Designing a minibinder against a minor tail protein

This site on the minor tail protein is mostly exposed strand, where backbone groups that need hydrogen-bond partners lie among both greasy and polar side chains. A binder must replace the water there with something that suits all three. Every structure and effect on binding described here comes from computer prediction, not from an experiment.

Target sequence: MSEYQAAHRRACASAITALGNRIGLYAGSTRVGTVFSDTTWGTATDVTEGGVAKAQVTGSTVTITIPESTVSNGTTIDRYGIHNGSTLLRTEELPVSLVINDGSQEAQVQVTPTFKYRGE

Starting binder, 72 residues: SIRVDIIFAKKNAEENERIIRERLKSVGIEAEAPKDAFSPKNMEISVEVSAEELPKVKEALKGLVIALQIYN

Structure prediction before any mutation:
Amino acid sequence: MSEYQAAHRRACASAITALGNRIGLYAGSTRVGTVFSDTTWGTATDVTEGGVAKAQVTGSTVTITIPESTVSNGTTIDRYGIHNGSTLLRTEELPVSLVINDGSQEAQVQVTPTFKYRGE
Amino acid sequence: SIRVDIIFAKKNAEENERIIRERLKSVGIEAEAPKDAFSPKNMEISVEVSAEELPKVKEALKGLVIALQIYN
């Protein structure tokens, strides 16, 4: 196991987040619509979770509109994805999932994306 | 318990709130007063439900509300 120093973890986290900043919504592994919103990644900071030292980068909160008639009623939107252009890099769970009950109306989701990096 | 935010349109908000509360009461759920949702077009009512109550709430509100925000 590598012994990453805090400054190195922060540098790695910043470099990884710089690879892409476009946010899209997902229902499981299925892309929800075609709308993206671009976050602005903040400064990497040190955090500890469960006794594990990590770097964390938090992006600015973005609002993503789900246009009318995008998904069927009953669809649960439970993930967001980070993209480089249109290329998906990773998905994360939303802390608050959204069940679309009336898809004939538009809805909005706010996403504050995060990335945590501990190294190998 | 599971926190759920019920999102409904401001258009006819008073009547929609009355109906939503009536439907929630039919499945044994009481809710506080609504507040503005994030979207300026919408209102929000929050409830706390069990895992067994969640599908009942989804069914009771079918066709009336825009969306449910479910806290995991």
């Amino acid at each position: 196991m590598s012994e990453y120093q805090a400054a190195h973890r922060r540098a790695c986290a910043s470099a990884i987040t710089a690879l892409g900043n476009r946010i899209g919504l997902y229902a499981g592994s299925t892309r929800v619509g075609t709308v993206f919103s671009d976050t602005t990644w903040g400064t990497a900071t040190d955090v500890t979770e469960g006794g594990v030292a990590k770097a964390q980068v938090t992006g600015s909160t973005v609002t993503i509109t789900i246009p009318e008639s995008t998904v069927s009623n009953g669809t649960t939107i439970d993930r967001y994805g980070i993209h480089n252009g249109s290329t998906l890099l990773r998905t994360e769970e939303l802390p608050v999932s959204l069940v679309i009950n009336d898809g004939s109306q538009e809805a909005q989701v706010q996403v504050t994306p995060t990335f945590k990096y501990r190294g190998e | 318990s599971i926190r759920v935010d019920i999102i409904f349109a401001k258009k006819n908000a008073e009547e929609n709130e009355r109906i939503i509360r009536e439907r929630l009461k039919s499945v044994g759920i009481e809710a506080e007063a609504p507040k503005d949702a994030f979207s300026p077009k919408n209102m929000e009512i929050s409830v706390e439900v069990s895992a067994e109550e969640l599908p009942k709430v989804k069914e009771a509100l079918k066709g009336l509300v825009i969306a449910l925000q479910i806290y995991n």

Each candidate makes its swaps in the parent, the best binder so far, and replaces it only by ranking better.

1. Problem: Binder Gln69, in strand 3, rests against target Leu98. What does Gln69Leu do? Solution: It ranks worse and is dropped. The candidate has no reliable placement, so contacts cannot explain why leucine fares poorly beside another leucine.

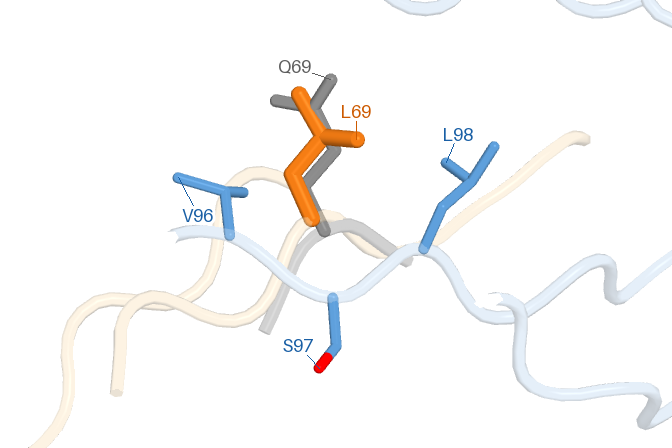
Gln69Leu is shown with the old side chain gray, the new one orange, and target Val96, Ser97 and Leu98 blue. These views use one predicted model apiece and draw its polar contacts as dashes; only those that persist from model to model count as bonds in the text.

2. Problem: In strand 3, binder Leu68 pairs its backbone with that of target Val99. How does Leu68Phe fare? Solution: It brings a predicted gain and becomes the parent. Phenylalanine keeps the pairing and lies against target Val99 and Asn101, probably covering surface that leucine leaves open. Binder Asn72 also gains packing against target Pro95 and a hydrogen bond to the target's Leu94 backbone.

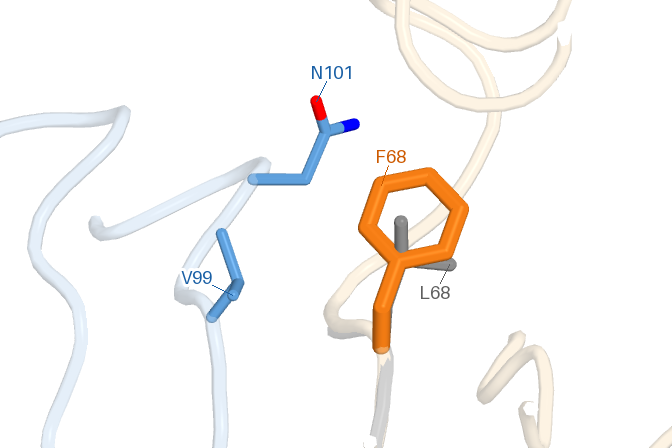
Leu68Phe is shown with target Val99 and Asn101.

3. Problem: Binder loop residue Phe38 lies across target Thr63, Gln108 and Gln110. What follows from Phe38Lys? Solution: The candidate is predicted to bind worse, so the parent stays. Lysine touches and hydrogen-bonds to target Gln110 but leaves the other two residues. An exposed hydrogen bond apparently cannot replace the ring's broad coverage.

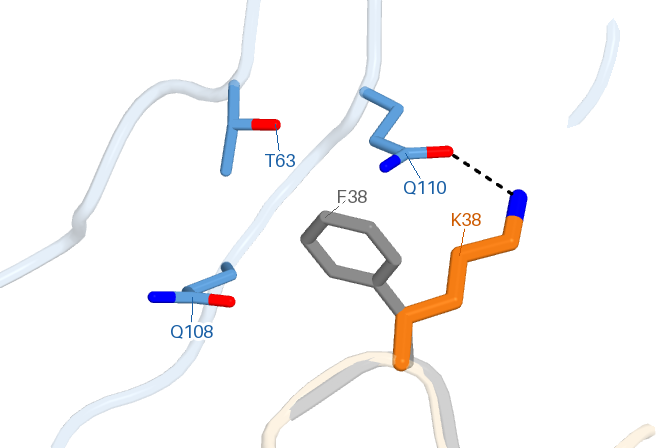
Phe38Lys appears with target Thr63, Gln108 and Gln110.

4. Problem: Binder Ile66, in strand 3, makes backbone bonds with target Asn101 and Asp102 and touches target Gln105. How does Ile66Tyr rank? Solution: It ranks far worse and is discarded. No dependable pose emerges; perhaps the long ring fits poorly where a compact, branched side chain supports the strand.

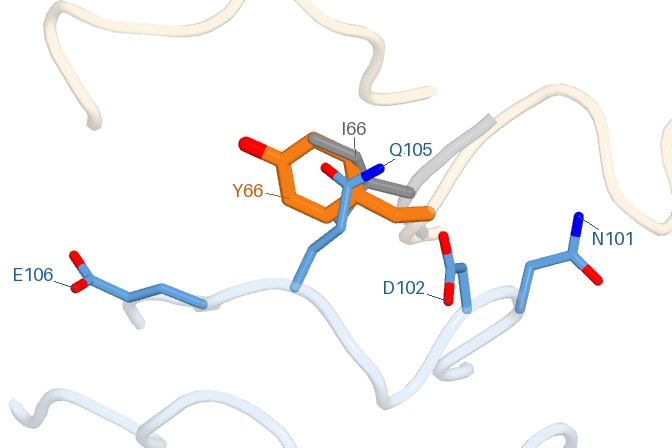
Ile66Tyr appears with target Asn101, Asp102, Gln105 and Glu106.

5. Problem: Binder Phe38 covers target Thr63, Gln108 and Gln110, while binder Phe68 covers target Val99 and Asn101. What does Phe38Leu/Phe68Ser do? Solution: The predicted loss is large, and both rings stay. Leucine reaches only target Gln110, and serine keeps its backbone pairing but trades packing for a hydrogen bond to target Asn101. The pose shifts, and binder Val65 and Asn72 lose hydrogen bonds. Reduced packing is a likely cause, though the swaps cannot be separated.

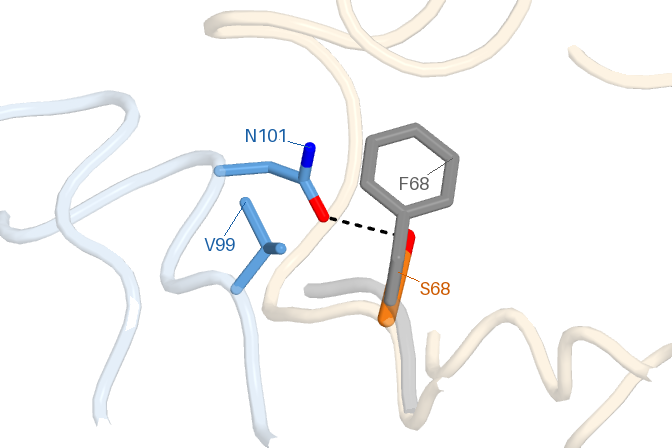
Phe68Ser is drawn with target Val99 and Asn101.

6. Problem: Binder Ile70, in strand 3, pairs with target Ser97 and touches target Val99; the binder's terminal Asn72 bonds to target Leu94 and Pro95. How does Ile70Val/Asn72His fare? Solution: It ranks better, and both swaps carry forward. Backbone pairing with target Ser97 and Pro95 survives, and histidine hydrogen-bonds to that serine. This may outweigh the contacts given up, including binder Gln69 against target Leu98, but neither swap earns the credit alone.

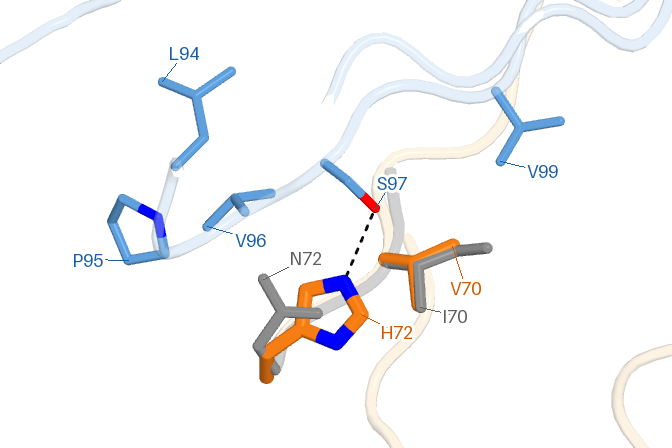
Ile70Val/Asn72His is drawn with target Leu94, Pro95, Val96, Ser97 and Val99.

7. Problem: Binder His72 pairs with the target's Pro95 backbone and hydrogen-bonds to target Ser97. What comes of His72Ile? Solution: It is predicted to bind far worse, so histidine remains. The pairing persists, but isoleucine's hydrocarbon side chain cannot bond to the serine, which suggests that this polar contact matters.

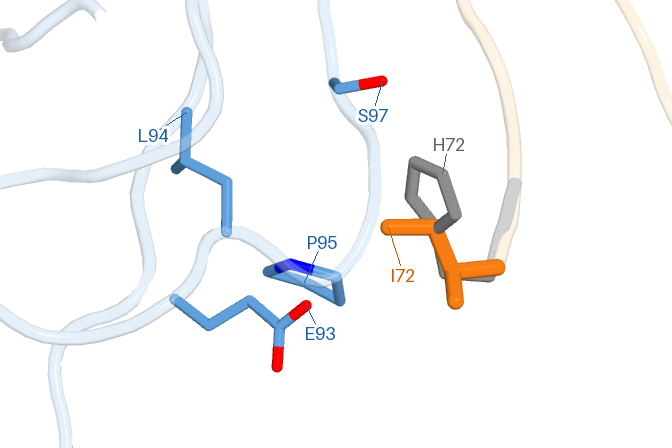
His72Ile is shown with target Glu93, Leu94, Pro95 and Ser97.

8. Problem: Binder Leu61, in helix 2, grazes target Asn101, and binder Val70 pairs with target Ser97. How does Leu61Asn/Val70Thr rank? Solution: A large predicted loss leaves the parent in place. No trustworthy pose is found. Making two greasy positions polar might unsettle the binder's own fold, but either swap could be responsible.

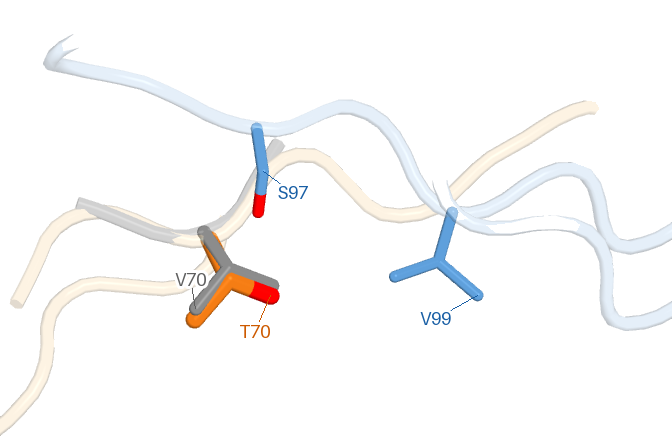
Val70Thr, with the candidate laid onto the parent's pose, appears with target Ser97 and Val99.

9. Problem: Binder loop residue Val65 touches target Asn101 and bonds to it through its own backbone. What does Val65Ala do? Solution: It ranks worse and is not kept. The binder sits differently, with alanine only brushing target Pro95 and Val96. Valine's bulk may help hold the loop in position.

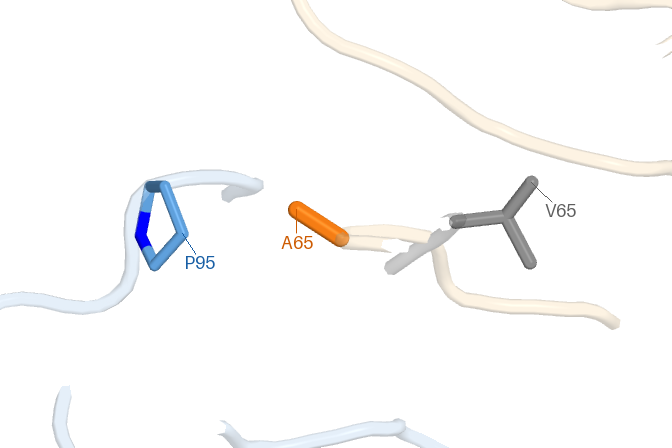
Val65Ala, with the parent laid onto the new pose, appears with target Pro95.

10. Problem: At the binder's end, His72 bonds to target Pro95 and Ser97. How does His72Val fare? Solution: The candidate ranks far worse and is dropped. Valine leans on the proline but makes neither hydrogen bond. As with isoleucine, a branched hydrocarbon seems a poor substitute for a polar ring.

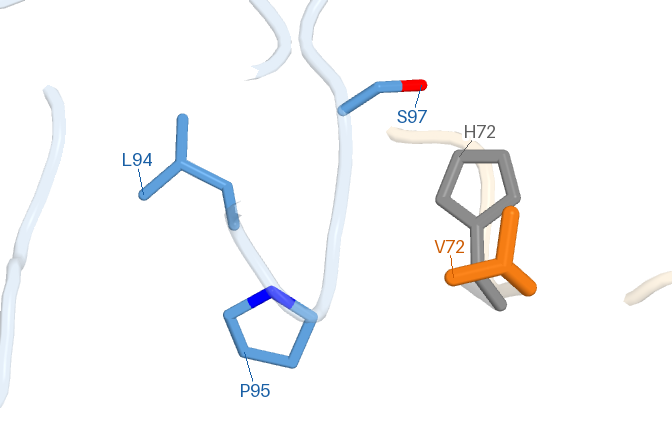
His72Val is drawn with target Leu94, Pro95 and Ser97.

11. Problem: Binder Ala67, in strand 3, nestles against target Leu98 and Ile100. What follows from Ala67Gln? Solution: The result is a large predicted loss, so alanine stays. The pose shifts, and glutamine touches only target Ile100. A long polar side chain probably fits badly where a methyl group meets two greasy neighbours.

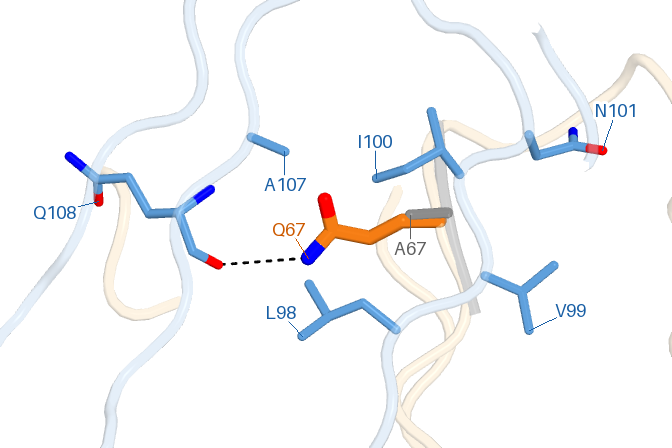
Ala67Gln is shown among target residues including Leu98, Ile100 and Gln108.

12. Problem: Binder Lys58, in helix 2, touches target Val99, and binder Tyr71, in strand 3, touches target Val96. How does Lys58Val/Tyr71Ile rank? Solution: It ranks worse, and neither swap is kept. The new valine has no consistent target contact, while isoleucine still meets target Val96, now joined by binder Gln69. Losing lysine's reach or tyrosine's broad face could be the cost.

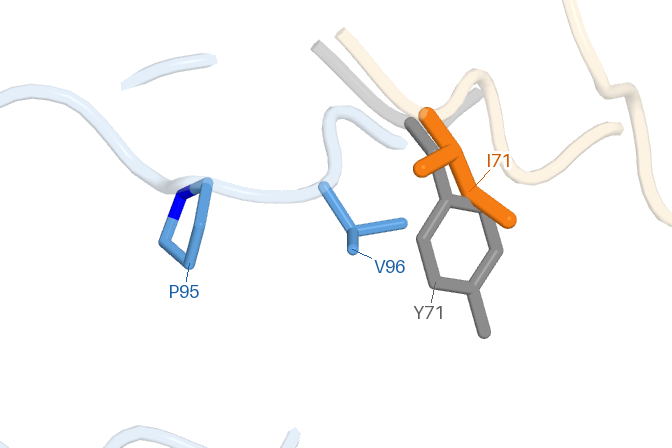
Tyr71Ile appears with target Pro95 and Val96.

13. Problem: Binder loop residue Lys62 only skims target Asn101. What does Lys62Asn do? Solution: This candidate is predicted to bind better and becomes the parent. The new asparagine hydrogen-bonds to target Asn101. Amides both donate and accept such bonds, and a short one is probably easier to hold in place than flexible lysine.

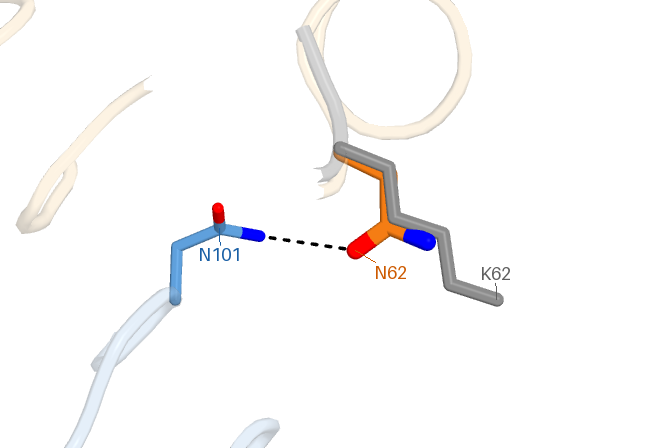
Lys62Asn is drawn with target Asn101.

14. Problem: Binder Asn62 now hydrogen-bonds to target Asn101. What comes of Asn62Leu? Solution: A predicted loss leaves the parent unchanged. Leucine, like lysine, scarcely meets the target's amide. Since it is close to asparagine in size, the missing hydrogen bond is the likely reason.

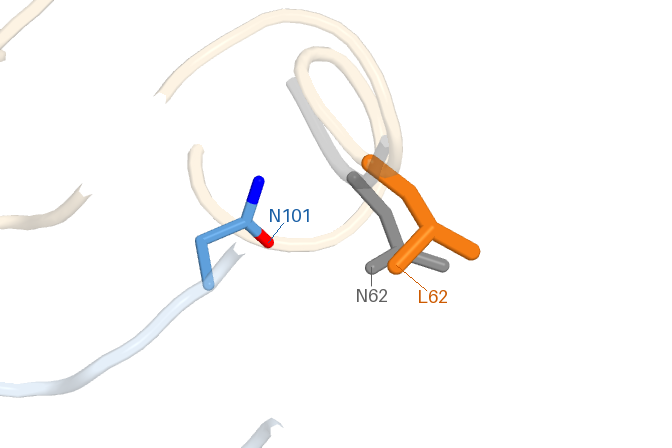
Asn62Leu is shown with target Asn101.

15. Problem: In strand 3, binder Ala67 meets target Leu98 and Ile100, and binder Val70 pairs with target Ser97. How does Ala67Phe/Val70Gln fare? Solution: It is predicted to bind far worse and is discarded. The binder cannot be placed with confidence. Crowding at binder position 67 would agree with Ala67Gln, though Val70Gln may also contribute.

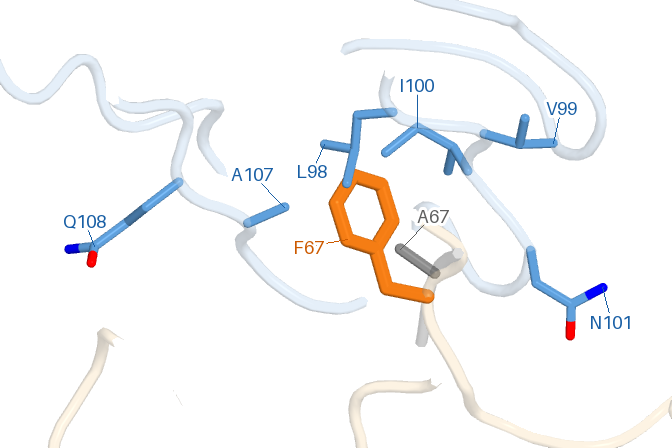
Ala67Phe, with the candidate laid onto the parent's pose, appears among target residues including Leu98 and Ile100.

16. Problem: Binder Phe68 pairs with target Val99 and covers both it and target Asn101. What does Phe68Tyr do? Solution: It ranks far worse, so phenylalanine stays. The binder adopts another pose, with tyrosine pairing with and resting against target Gln108. The added hydroxyl may be hard to accommodate in the original arrangement, although the contacts do not show why.

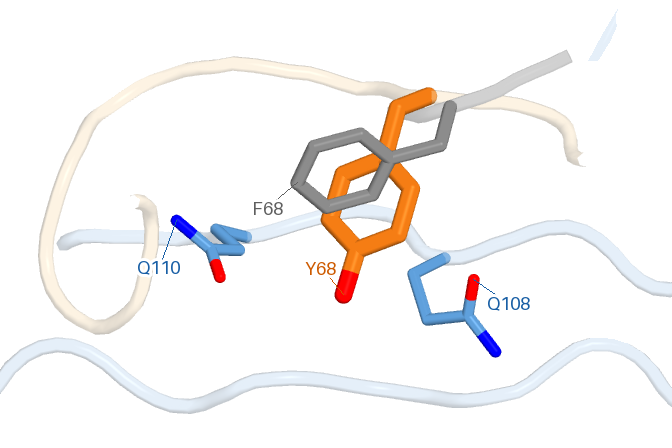
Phe68Tyr, with the parent laid onto the new pose, appears with target Gln108 and Gln110.

17. Problem: In its loop, binder Val65 lies against target Asn101. How does Val65Ser rank? Solution: It suffers a large predicted loss and is dropped. The binder relocates, leaving serine in faint contact with target Pro95 and Val96. Together with Val65Ala, this suggests that the loop needs valine's nonpolar bulk.

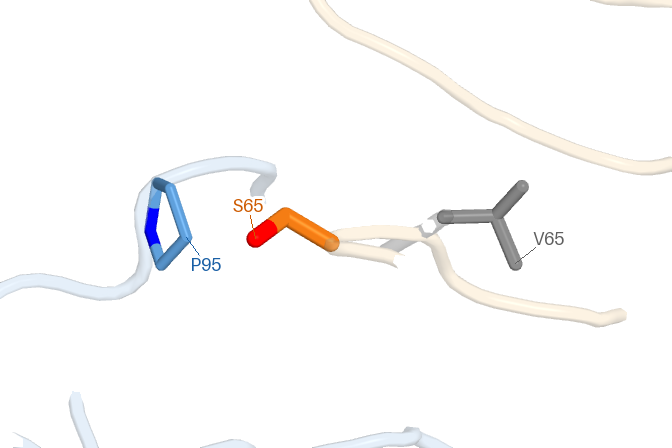
Val65Ser, with the parent laid onto the new pose, appears with target Pro95.

The best design is candidate 13, carrying Lys62Asn/Leu68Phe/Ile70Val/Asn72His. It ranks far better than the start, and its interface is predicted with confidence.

Final sequence: SIRVDIIFAKKNAEENERIIRERLKSVGIEAEAPKDAFSPKNMEISVEVSAEELPKVKEALNGLVIAFQVYH

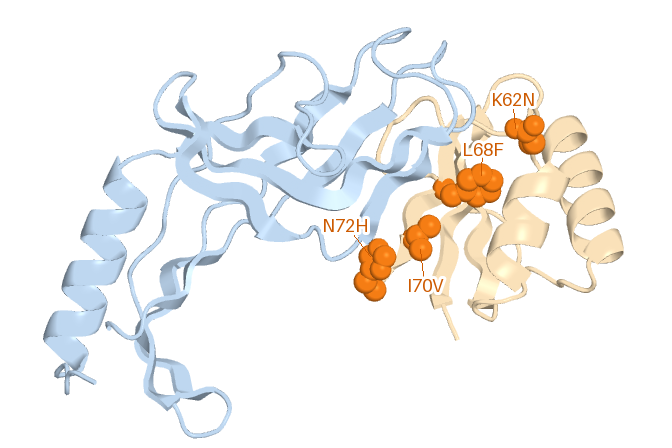
The whole final complex shows the target pale blue and the binder pale orange, with side chains that differ from the start as orange spheres.

The predictions favor a binder strand whose positions 66, 68, 70 and 72 pair with the target backbone between Pro95 and Asp102. Along it, they prefer isoleucine at 66, a small alanine at 67 against target Leu98 and Ile100, and phenylalanine at 68 over target Val99 and Asn101. Binder Phe38 and Val65 add nonpolar packing, while binder Asn62 and His72 supply hydrogen bonds to target Asn101 and Ser97, respectively. Binder Val70 and Tyr71 also line the interface, but are tested only in paired swaps.

In the binder, the predictions argue against bulkier side chains at 66 or 67, smaller ones at 65, lysine at 38, tyrosine at 68, leucine at 69, and hydrocarbon side chains at 62 or 72.